# Fitting a minibinder to ADP-ribose pyrophosphatase

The surface covered by this binder belongs to ADP-ribose pyrophosphatase from Rhizobium. It is made largely of loops, with short stretches of strand and helix, and mixes exposed prolines and leucines with charged side chains. The binder is an 80-residue miniprotein that meets it with a helix, several strands and their connecting loops.

Target sequence: MSEGIFQALIRQYPDARLTTADQPLPEADFETQKHKHFSRRALGGAIGIIHSARGQIVLAKRSGMHAGWSLPGGTVEEGEDFSAAFRREIREEIGVSLDLVDLIEVERKKFISPQGESFDFLLAVFEARMREEELPGPTDDAIAEGLEIALFYPADIPSEMILGDRRKLTHHLKTS

Starting binder: MITLDLKDEKEGGLYKAAIKFGSKKIPMYLYIDDDGIVELYPEDEDEEEEYSELIKKLILAIMELKKNGKNYEDIEEYLD

This is the structural model for those sequences.
């Protein structure tokens, strides 16, 4: 299932960086994650590095979560194009429109059981510019989810950022 | 012998850690998400591929330690 989607993404975005992250899990945790992902009928996510007009980066933080700041985005719904999912999630969570620049990374996260069974979660990382000059106030969805949105200059990226996202962001900033 | 040293918990389930074996010390970040899933990364990204198999074993061991309420100093008992 995910192989066909992966091949379609890399055909559409041939210059995207391709990464793999293996996530071994104990049997019970593997089954929990498998059920969680298959019950949503969504084996992909779309997040992004969004530039403001002033050269800042948009980050999101969920209240009550252990993780700090993260790249905004969300789950790709069944039958949804990855770029469309990214635009939809950003509209819902942040309330801005995007000019997409590129797909900069496709991460293939492989969840692996002790017996060698696996399934993939594809994470697309876009680069975009928000069209609005300023962040609007909190959207209804952001309030309902306990989501804080803020702008950070590249020199001031918070240390309390989800490690995987922080590494993606800093790698992109170093190579751009 | 392999030991896992955790220094301080930072906000969001992030820990600054180190893996020690023999004369080597490998600084690491340990992240635990809301589902209890463990991610483990070397501070030096160039070391990630070199230690990838050890990192996978450590992830599983850390998850089992957490489930059993064990201290991380017992990590070697969970490695195979």
């Amino acid at each position: 299932m995910s192989e066909g989607i992966f091949q379609a993404l890399i055909r559409q975005y041939p210059d995207a960086r391709l990464t793999t992250a293996d996530q071994p899990l104990p049997e019970a945790d593997f089954e929990t994650q498998k059920h969680k992902h298959f019950s949503r009928r969504a084996l992909g996510g779309a997040i992004g590095i969004i530039h403001s007009a002033r050269g800042q980066i948009v980050l999101a933080k969920r209240s009550g979560m252990h993780a700090g700041w993260s790249l905004p985005g969300g789950t790709v719904e069944e039958g949804e194009d990855f770029s469309a999912a990214f635009r939809r999630e950003i509209r819902e969570e942040i309330g801005v429109s995007l000019d997409l620049v590129d797909l900069i990374e496709v991460e293939r996260k492989k969840f692996i059981s002790p017996q060698g069974e696996s399934f993939d979660f594809l994470l697309a990382v876009f680069e975009a510019r928000m069209r609005e000059e300023e962040l609007p106030g909190p959207t209804d969805d952001a309030i309902a989810e306990g989501l804080e949105i803020a702008l950070f200059y590249p020199a001031d990226i918070p240390s309390e950022m989800i490690l995987g996202d922080r590494r993606k962001l800093t790698h992109h900033l170093k190579t751009s | 012998m392999i030991t896992l040293d955790l220094k301080d918990e930072k906000e969001g389930g992030l820990y600054k850690a180190a893996i020690k074996f023999g004369s080597k010390k490998i600084p690491m970040y340990l992240y635990i998400d809301d589902d209890g899933i463990v991610e483990l990364y070397p501070e030096d990204e160039d070391e990630e591929e070199e230690y990838s198999e050890l990192i996978k074993k450590l992830i599983l061991a850390i998850m089992e330690l957490k489930k059993n309420g064990k201290n991380y100093e017992d990590i070697e008992e969970y490695l195979d």

Every structure and binding outcome here is computed, and none comes from a measurement. Each mutant is made from the current lead, initially the starting binder, and its substitutions are carried forward only if it ranks higher. Target residues are marked as such, and all others belong to the binder.

## The helix and the loops

Is D35N with M63F a neutral change as far as binding goes?

Prediction: No, it's detrimental. In the starting binder, loop residue D35 forms a hydrogen bond to target Q33 and a salt bridge with target K36, while M63 on the helix rests against target L25, P26 and D29. The mutant cannot be placed reliably on the target. The lost charge or the stiffer ring may suit this starting arrangement poorly, but the two effects cannot be separated.

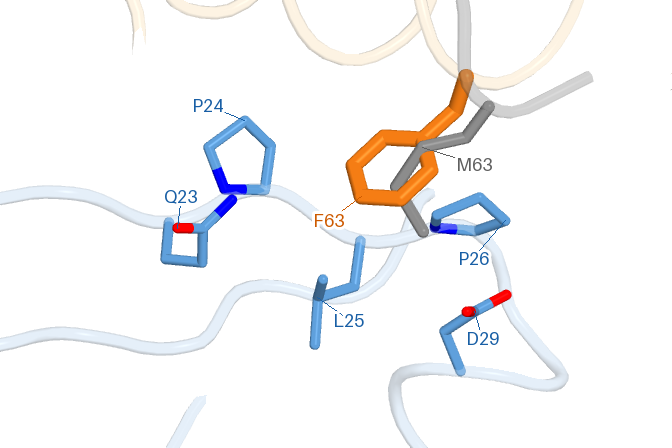
M63F beside target L25, P26 and D29, with the old side chain in gray, the new one in orange and target residues in blue. Throughout, dashed lines are the polar contacts of just the one model drawn; the description keeps to bonds found in a majority of the models.

How should the E11S, E64F mutant be ranked against the current lead in binding the target?

Prediction: About level with it, so neither substitution is kept. Loop residue E11 has no lasting contact, whereas serine there touches target E160, to no evident benefit. Helix position 64 stays clear of the target with either side chain.

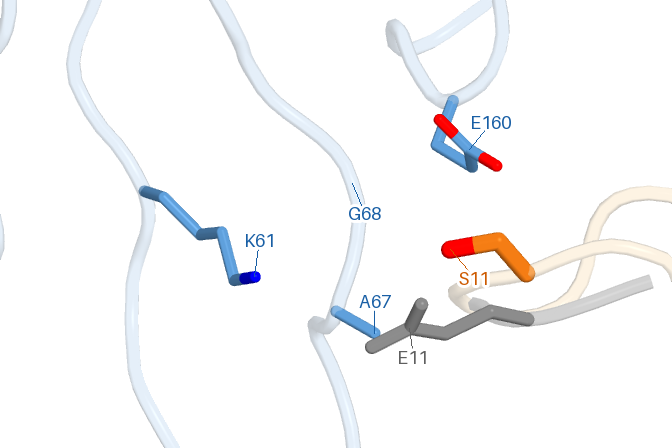
E11S with target K61, A67, G68 and E160.

Is it true that K56E with K67S would leave binding unaffected?

Prediction: No, binding would drop sharply. Both helix lysines pair with acids, K56 with target D22 and K67 with target D29, and K56 also leans on target P24. No dependable complex emerges for the mutant. Removing both salt bridges while putting a negative charge near target D22 is a plausible cause.

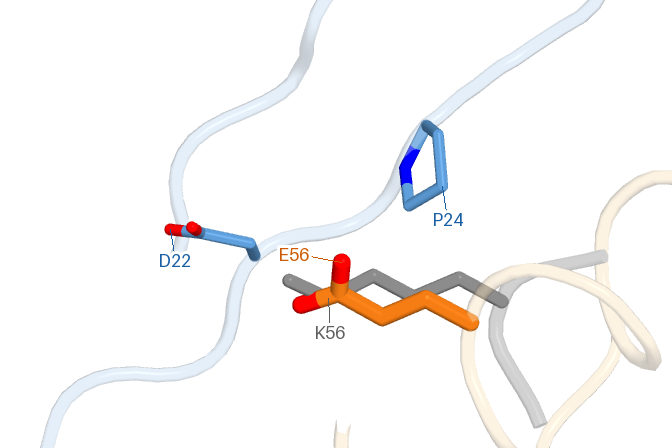
K56E next to target D22 and P24.

Are I37L and E64L together neutral for binding?

Prediction: Yes, roughly neutral. Loop residue I37 sits against target Q23, L25 and Q33, which leucine only grazes, while L64 on the helix gains contact with target P26. Elsewhere, Y31 reaches target L163 and E39 trades its salt bridge with target K109 for a hydrogen bond to the backbone of target G164, but D35 and E45 give up contacts. The gains and losses appear to cancel.

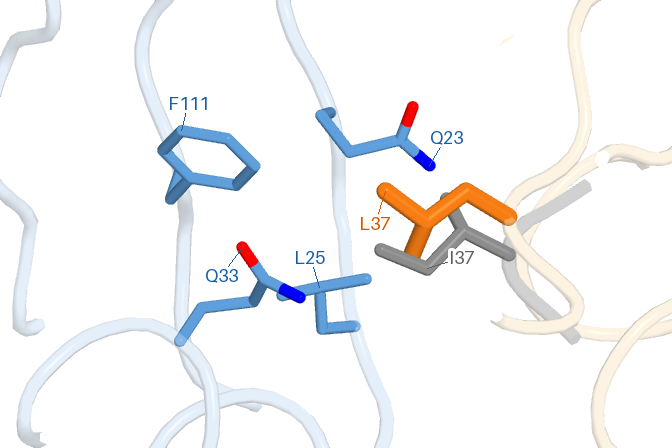
I37L among target Q23, L25, Q33 and F111.

## The strands and the helix face

Where should the Y31I, E64I mutant rank against the current lead?

Prediction: Level with it. On the third strand, Y31 touches target A67, whereas isoleucine meets target L163 and binder L14 loses its own contact with that leucine. This looks like an even exchange of nonpolar contacts. Position 64 has no steady partner before or after.

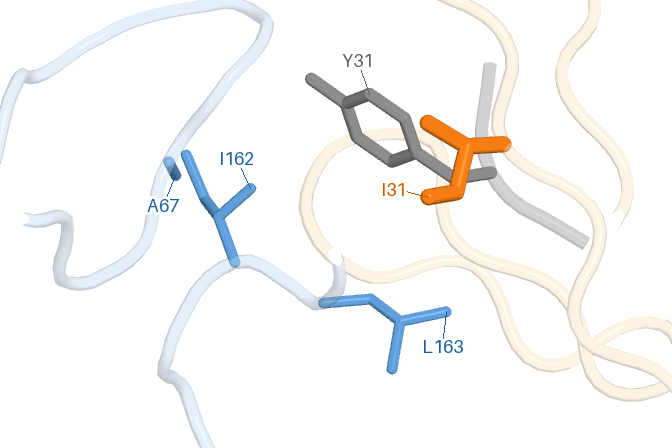
Y31I near target A67, I162 and L163.

Would Y41F with E45D leave binding as it is?

Prediction: No, binding would drop. Y41 on the fourth strand lies against target L163 and R167, and E45 on the helix forms a salt bridge with the same arginine. The mutant's position on the target is uncertain. Both substitutions look conservative, yet the missing hydroxyl or the shorter reach of aspartate may disturb the fit around that arginine.

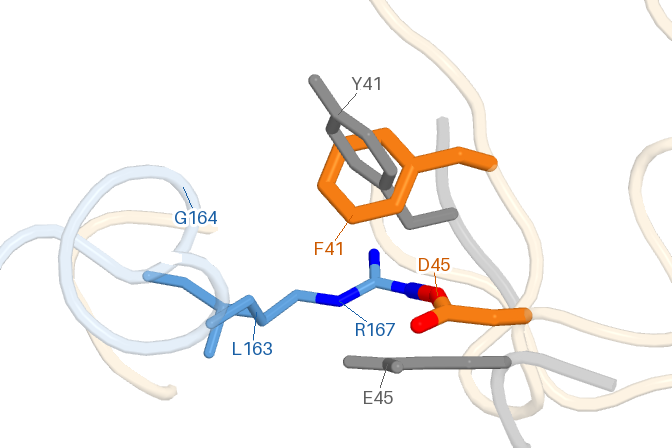
Y41F and E45D with target L163, G164 and R167.

Is the combination of Y29L, Y31M, K56V and M63N neutral for binding?

Prediction: No, it's detrimental. The strand tyrosines Y29 and Y31 cover target L163 and A67 respectively. On the helix, K56 pairs with target D22 and M63 lies over target L25 and P26. With both regions altered, no convincing bound structure is found, and no single substitution can be blamed.

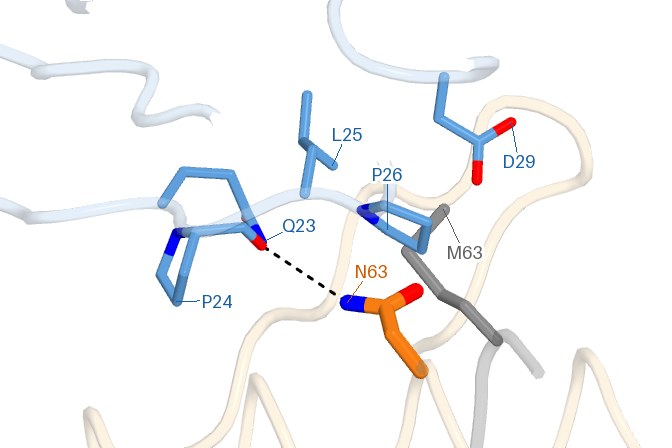
M63N beside target P24, L25, P26 and D29.

How does the G13N, L60F mutant rank against the current lead?

Prediction: Above it, and it becomes the current lead. L60 on the helix touches target P24, L25 and P26. Phenylalanine keeps target P24 and reaches target I112, S113 and P114, so its broad ring may help by bridging two segments of the target. In the loop, N13 still hydrogen-bonds to the backbone of target H66, as G13 does, and adds contact with target E160.

The whole binder also shifts. Y31 gains target I162 and L163, and E39 bonds to the backbone of target L163, while D34 leaves target M65 and D35 leaves target Q33 and K36. The credit belongs to the two substitutions jointly.

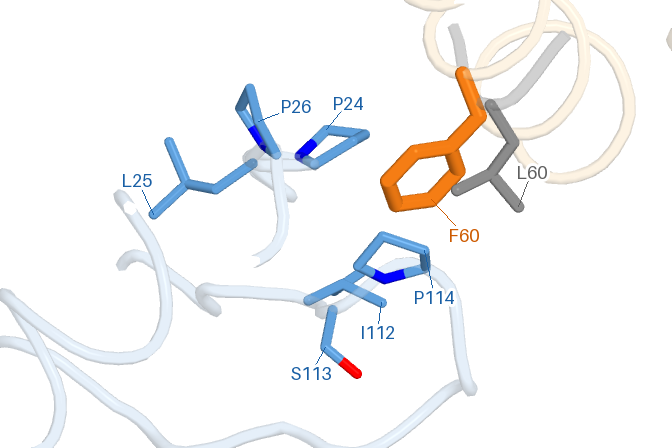
L60F with target P24, L25, P26, I112, S113 and P114.

Is it true that D34T with F60S would make no difference to binding?

Prediction: No, binding would fall steeply. Loop residue D34 now touches target H66, and F60 spans the surface from target P24 to P114. The mutant has no well-defined placement. A small polar serine probably cannot replace the ring's packing, although the loop substitution may contribute too.

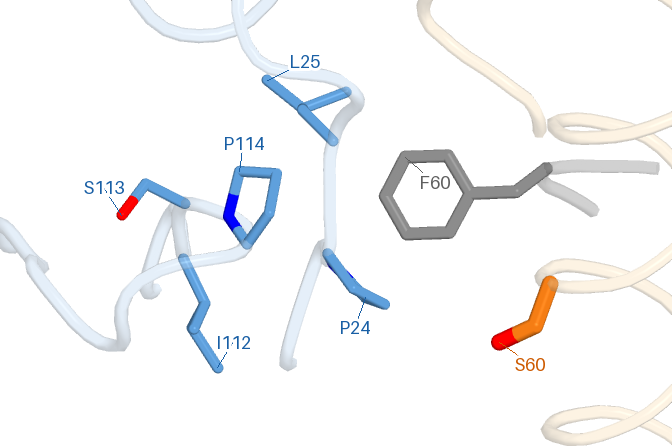
F60S with target P24, L25, I112, S113 and P114.

Is K56H with M63L a neutral change for binding?

Prediction: No, it's detrimental. Histidine at helix position 56 touches target D22 and P24, but offers the aspartate a hydrogen bond in place of lysine's salt bridge. Further along, M63 covers target P24, L25 and P26, whereas leucine reaches only the last of these. The reduced coverage, the altered pairing or both may explain the decline.

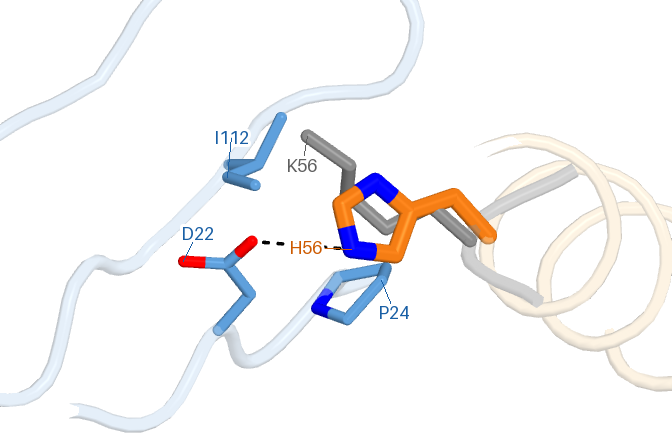
K56H near target D22, P24 and I112.

How should a mutant with E11L, Y31D, D33E and D35L be ranked?

Prediction: Far below the current lead. In the lead, Y31 lies along target E160 to L163. Among the loop residues, E11 bonds through its backbone to target S159, D33 brushes target H66, G68 and I162, and D35 pairs with target R62. The mutant cannot be positioned with confidence. One likely burden is an aspartate where a ring meets nonpolar side chains and an acid.

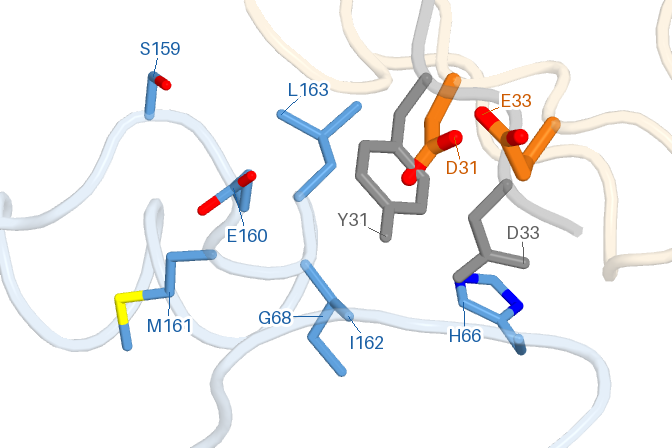
Y31D and D33E with target H66, G68 and S159 to L163.

Would binding be unaffected by Y31R with E39R?

Prediction: No, it would drop greatly. Both strand residues sit against target I162 and L163. Y31 also hydrogen-bonds to the backbone of target E160, and E39 to that of target L163 and G164. No reliable complex is obtained with the arginines. They may be too long and charged for this patch, and an arginine side chain cannot accept hydrogen bonds as glutamate does.

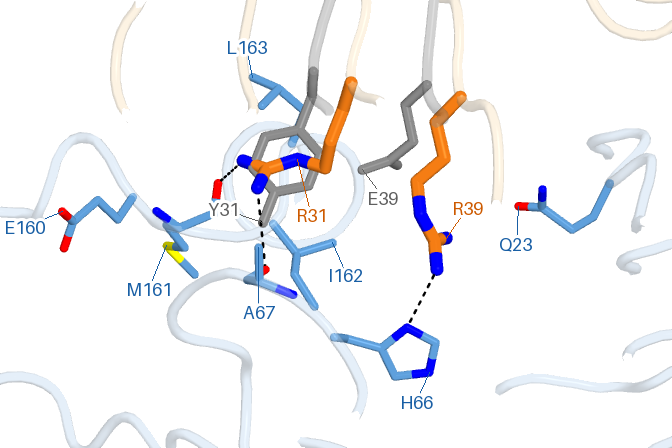
Y31R and E39R with target H66, A67 and E160 to L163.

## Around the target's prolines and histidine loop

Is E11F with F60Y neutral as far as binding goes?

Prediction: No, it's strongly detrimental. Loop residue E11 rests on target S159, and F60 sits between target P24 and target I112 to P114. The mutant's binding geometry is unresolved. Tyrosine's added hydroxyl might be crowded or lack a partner there, but the bulky ring at position 11 could also be responsible.

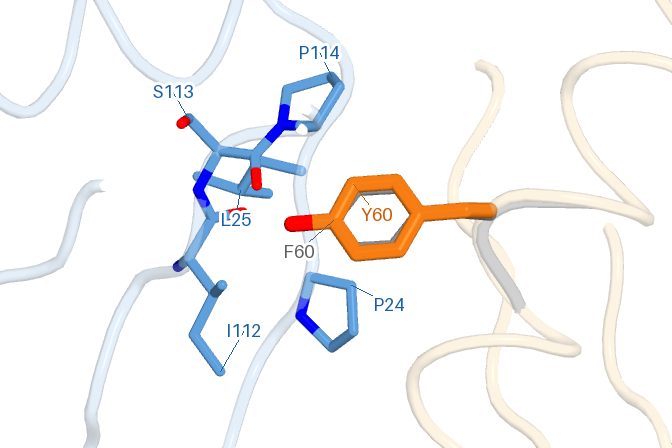
F60Y, with the mutant laid onto the earlier design's pose, near target P24, I112, S113 and P114.

Where does the G36N, M63F mutant stand relative to the current lead?

Prediction: Above it, and both substitutions are carried forward. Loop residue G36 has no persistent contact, while asparagine reaches target P26. F63 covers target P24, L25 and P26 just as methionine does, perhaps more snugly, since aromatic rings stack well on prolines. M63F also features in the unfavorable pairing with D35N in the starting binder, so its effect may depend on the accompanying substitution or on the shifted pose.

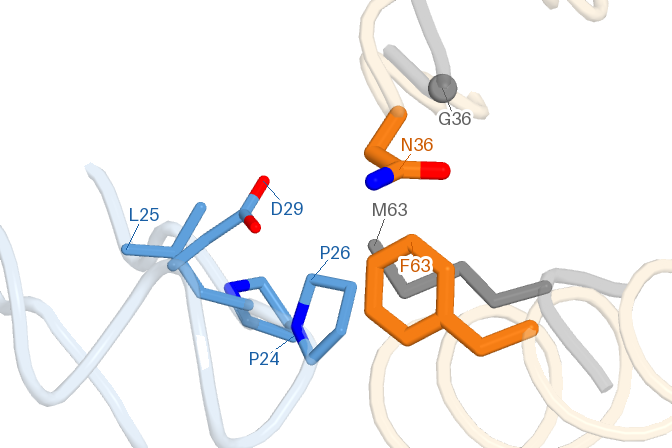
M63F and G36N with target P24, L25, P26 and D29.

Is it true that D35N with K56V would leave binding unaffected?

Prediction: No, binding would rise, making this the current lead. Position 35 exchanges a salt bridge with target R62 for a hydrogen bond to the backbone of target G64 and contact with target H66. By this stage K56 touches target P24 and I112 without a salt bridge, and valine keeps both contacts while adding target D22.

Elsewhere, Y29 meets target L163, D33 bonds to the backbone of target A67 and N36 reaches target D29, though Y31 loses target M161 and D34 loses target H66. Both substitutions appear in earlier mutants that rank lower. They may be acceptable now because the salt bridges these positions make in the starting binder are already gone.

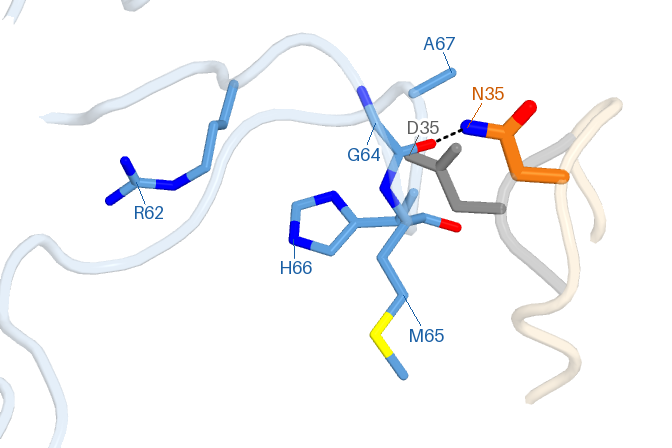
D35N beside target R62, G64, M65, H66 and A67.

## The sheet and its surroundings

Are G12Y, Y31L, N36K and I59W together a neutral change?

Prediction: No, they're highly detrimental. Y31 bonds to the backbone of target G68 and covers target I162 and L163, whereas leucine touches only target E160. N36 hydrogen-bonds to target D29, but lysine finds no steady partner despite its complementary charge. Y12 makes firmer contact with target S159 and E160 than the loop glycine does, and W59 on the helix simply retains isoleucine's contact with target P24.

In addition, L14 and Y29 come away from target L163, and D33 loses its bond to target A67. The added bulk apparently cannot compensate for these losses.

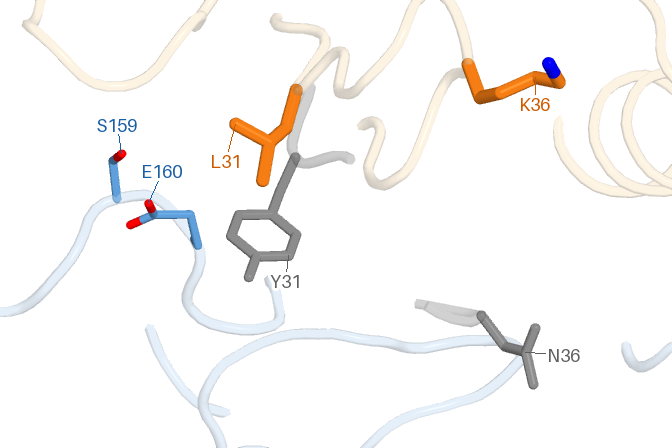
Y31L and N36K, with the old binder laid onto the new pose, and target S159 and E160.

How should the Y31N, Y41I mutant be ranked against the current lead?

Prediction: Below it. N31 keeps target L163 but loses target I162 and the bond to target G68. I41 keeps target L163 and R167 but loses target G164. N36 also parts from target D29, although E45 gains contact with target R167. The smaller strand residues seem to cover this patch less fully than the tyrosines do.

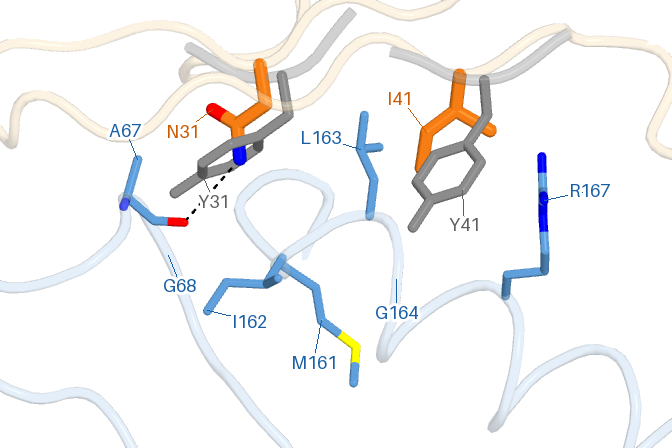
Y31N and Y41I with target G68, I162, L163, G164 and R167.

Would M28A, E64K, L65I and Y72F together leave binding unaffected?

Prediction: No, binding would rise, and all four are kept. Position 28 is on the third strand, 64 and 65 are on the helix, and 72 is in a loop. None holds a steady contact with the target before or after, so the contacts do not explain the gain.

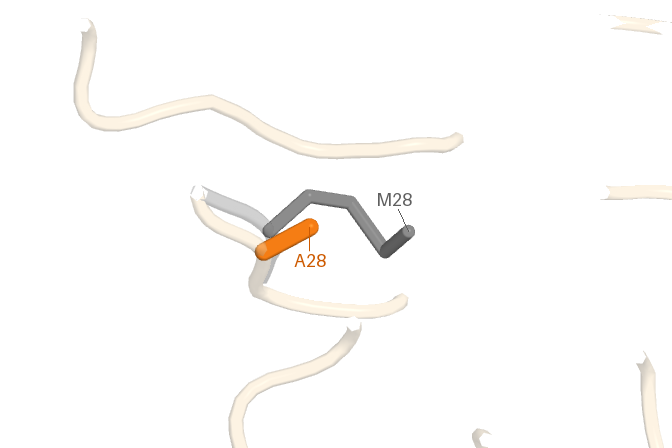
M28A, with no target residue close enough to be drawn.

## The whole interface

This last mutant is the best design overall. It ranks far above the starting binder in predicted binding, with a confidently modelled interface, and carries G13N, M28A, D35N, G36N, K56V, L60F, M63F, E64K, L65I and Y72F.

Final binder: MITLDLKDEKEGNLYKAAIKFGSKKIPAYLYIDDNNIVELYPEDEDEEEEYSELIVKLIFAIFKIKKNGKNFEDIEEYLD

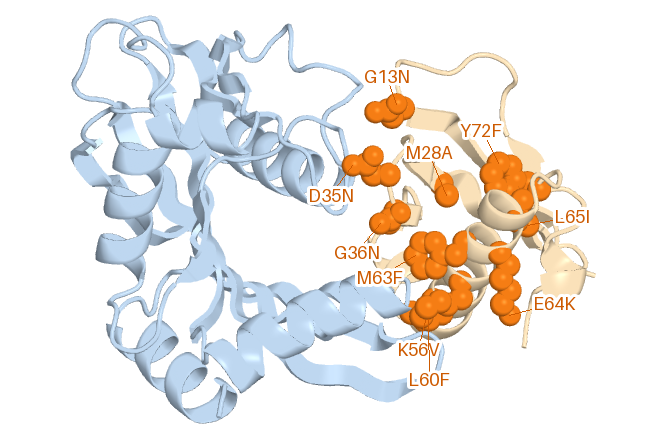
The final complex, with the target in pale blue, the binder in pale orange and side chains that differ from the start as orange spheres.

The predictions favor a nonpolar helix face over the target's prolines. V56, I59, F60 and F63 surround target P24, with F60 extending to target I112 through P114 and F63 to target L25 and P26. On the sheet, they favor tyrosines at 29, 31 and 41 gathered with L14 around target L163, and glutamate at 39 to bond with the adjacent target backbone. Nearby, E48 supplies an acid for target R167. In the loop, short polar side chains do well: D33 and N35 bond to the backbone between target G64 and A67, and N36 bonds to target D29.

Because the substitutions come in groups, the warnings are inferences. The predictions disfavor mutants with serine or tyrosine at 60, leucine or asparagine at 63, a charge at 31, arginine at 39, or a replacement for Y41. Isoleucine at 31 is tolerated in the starting binder, but once the pose shifts, every mutant lacking that tyrosine ranks lower. Likewise, mutants that replace K56 while it pairs with target D22 fare poorly, and valine is favored there only after that salt bridge is gone and the phenylalanines are in place.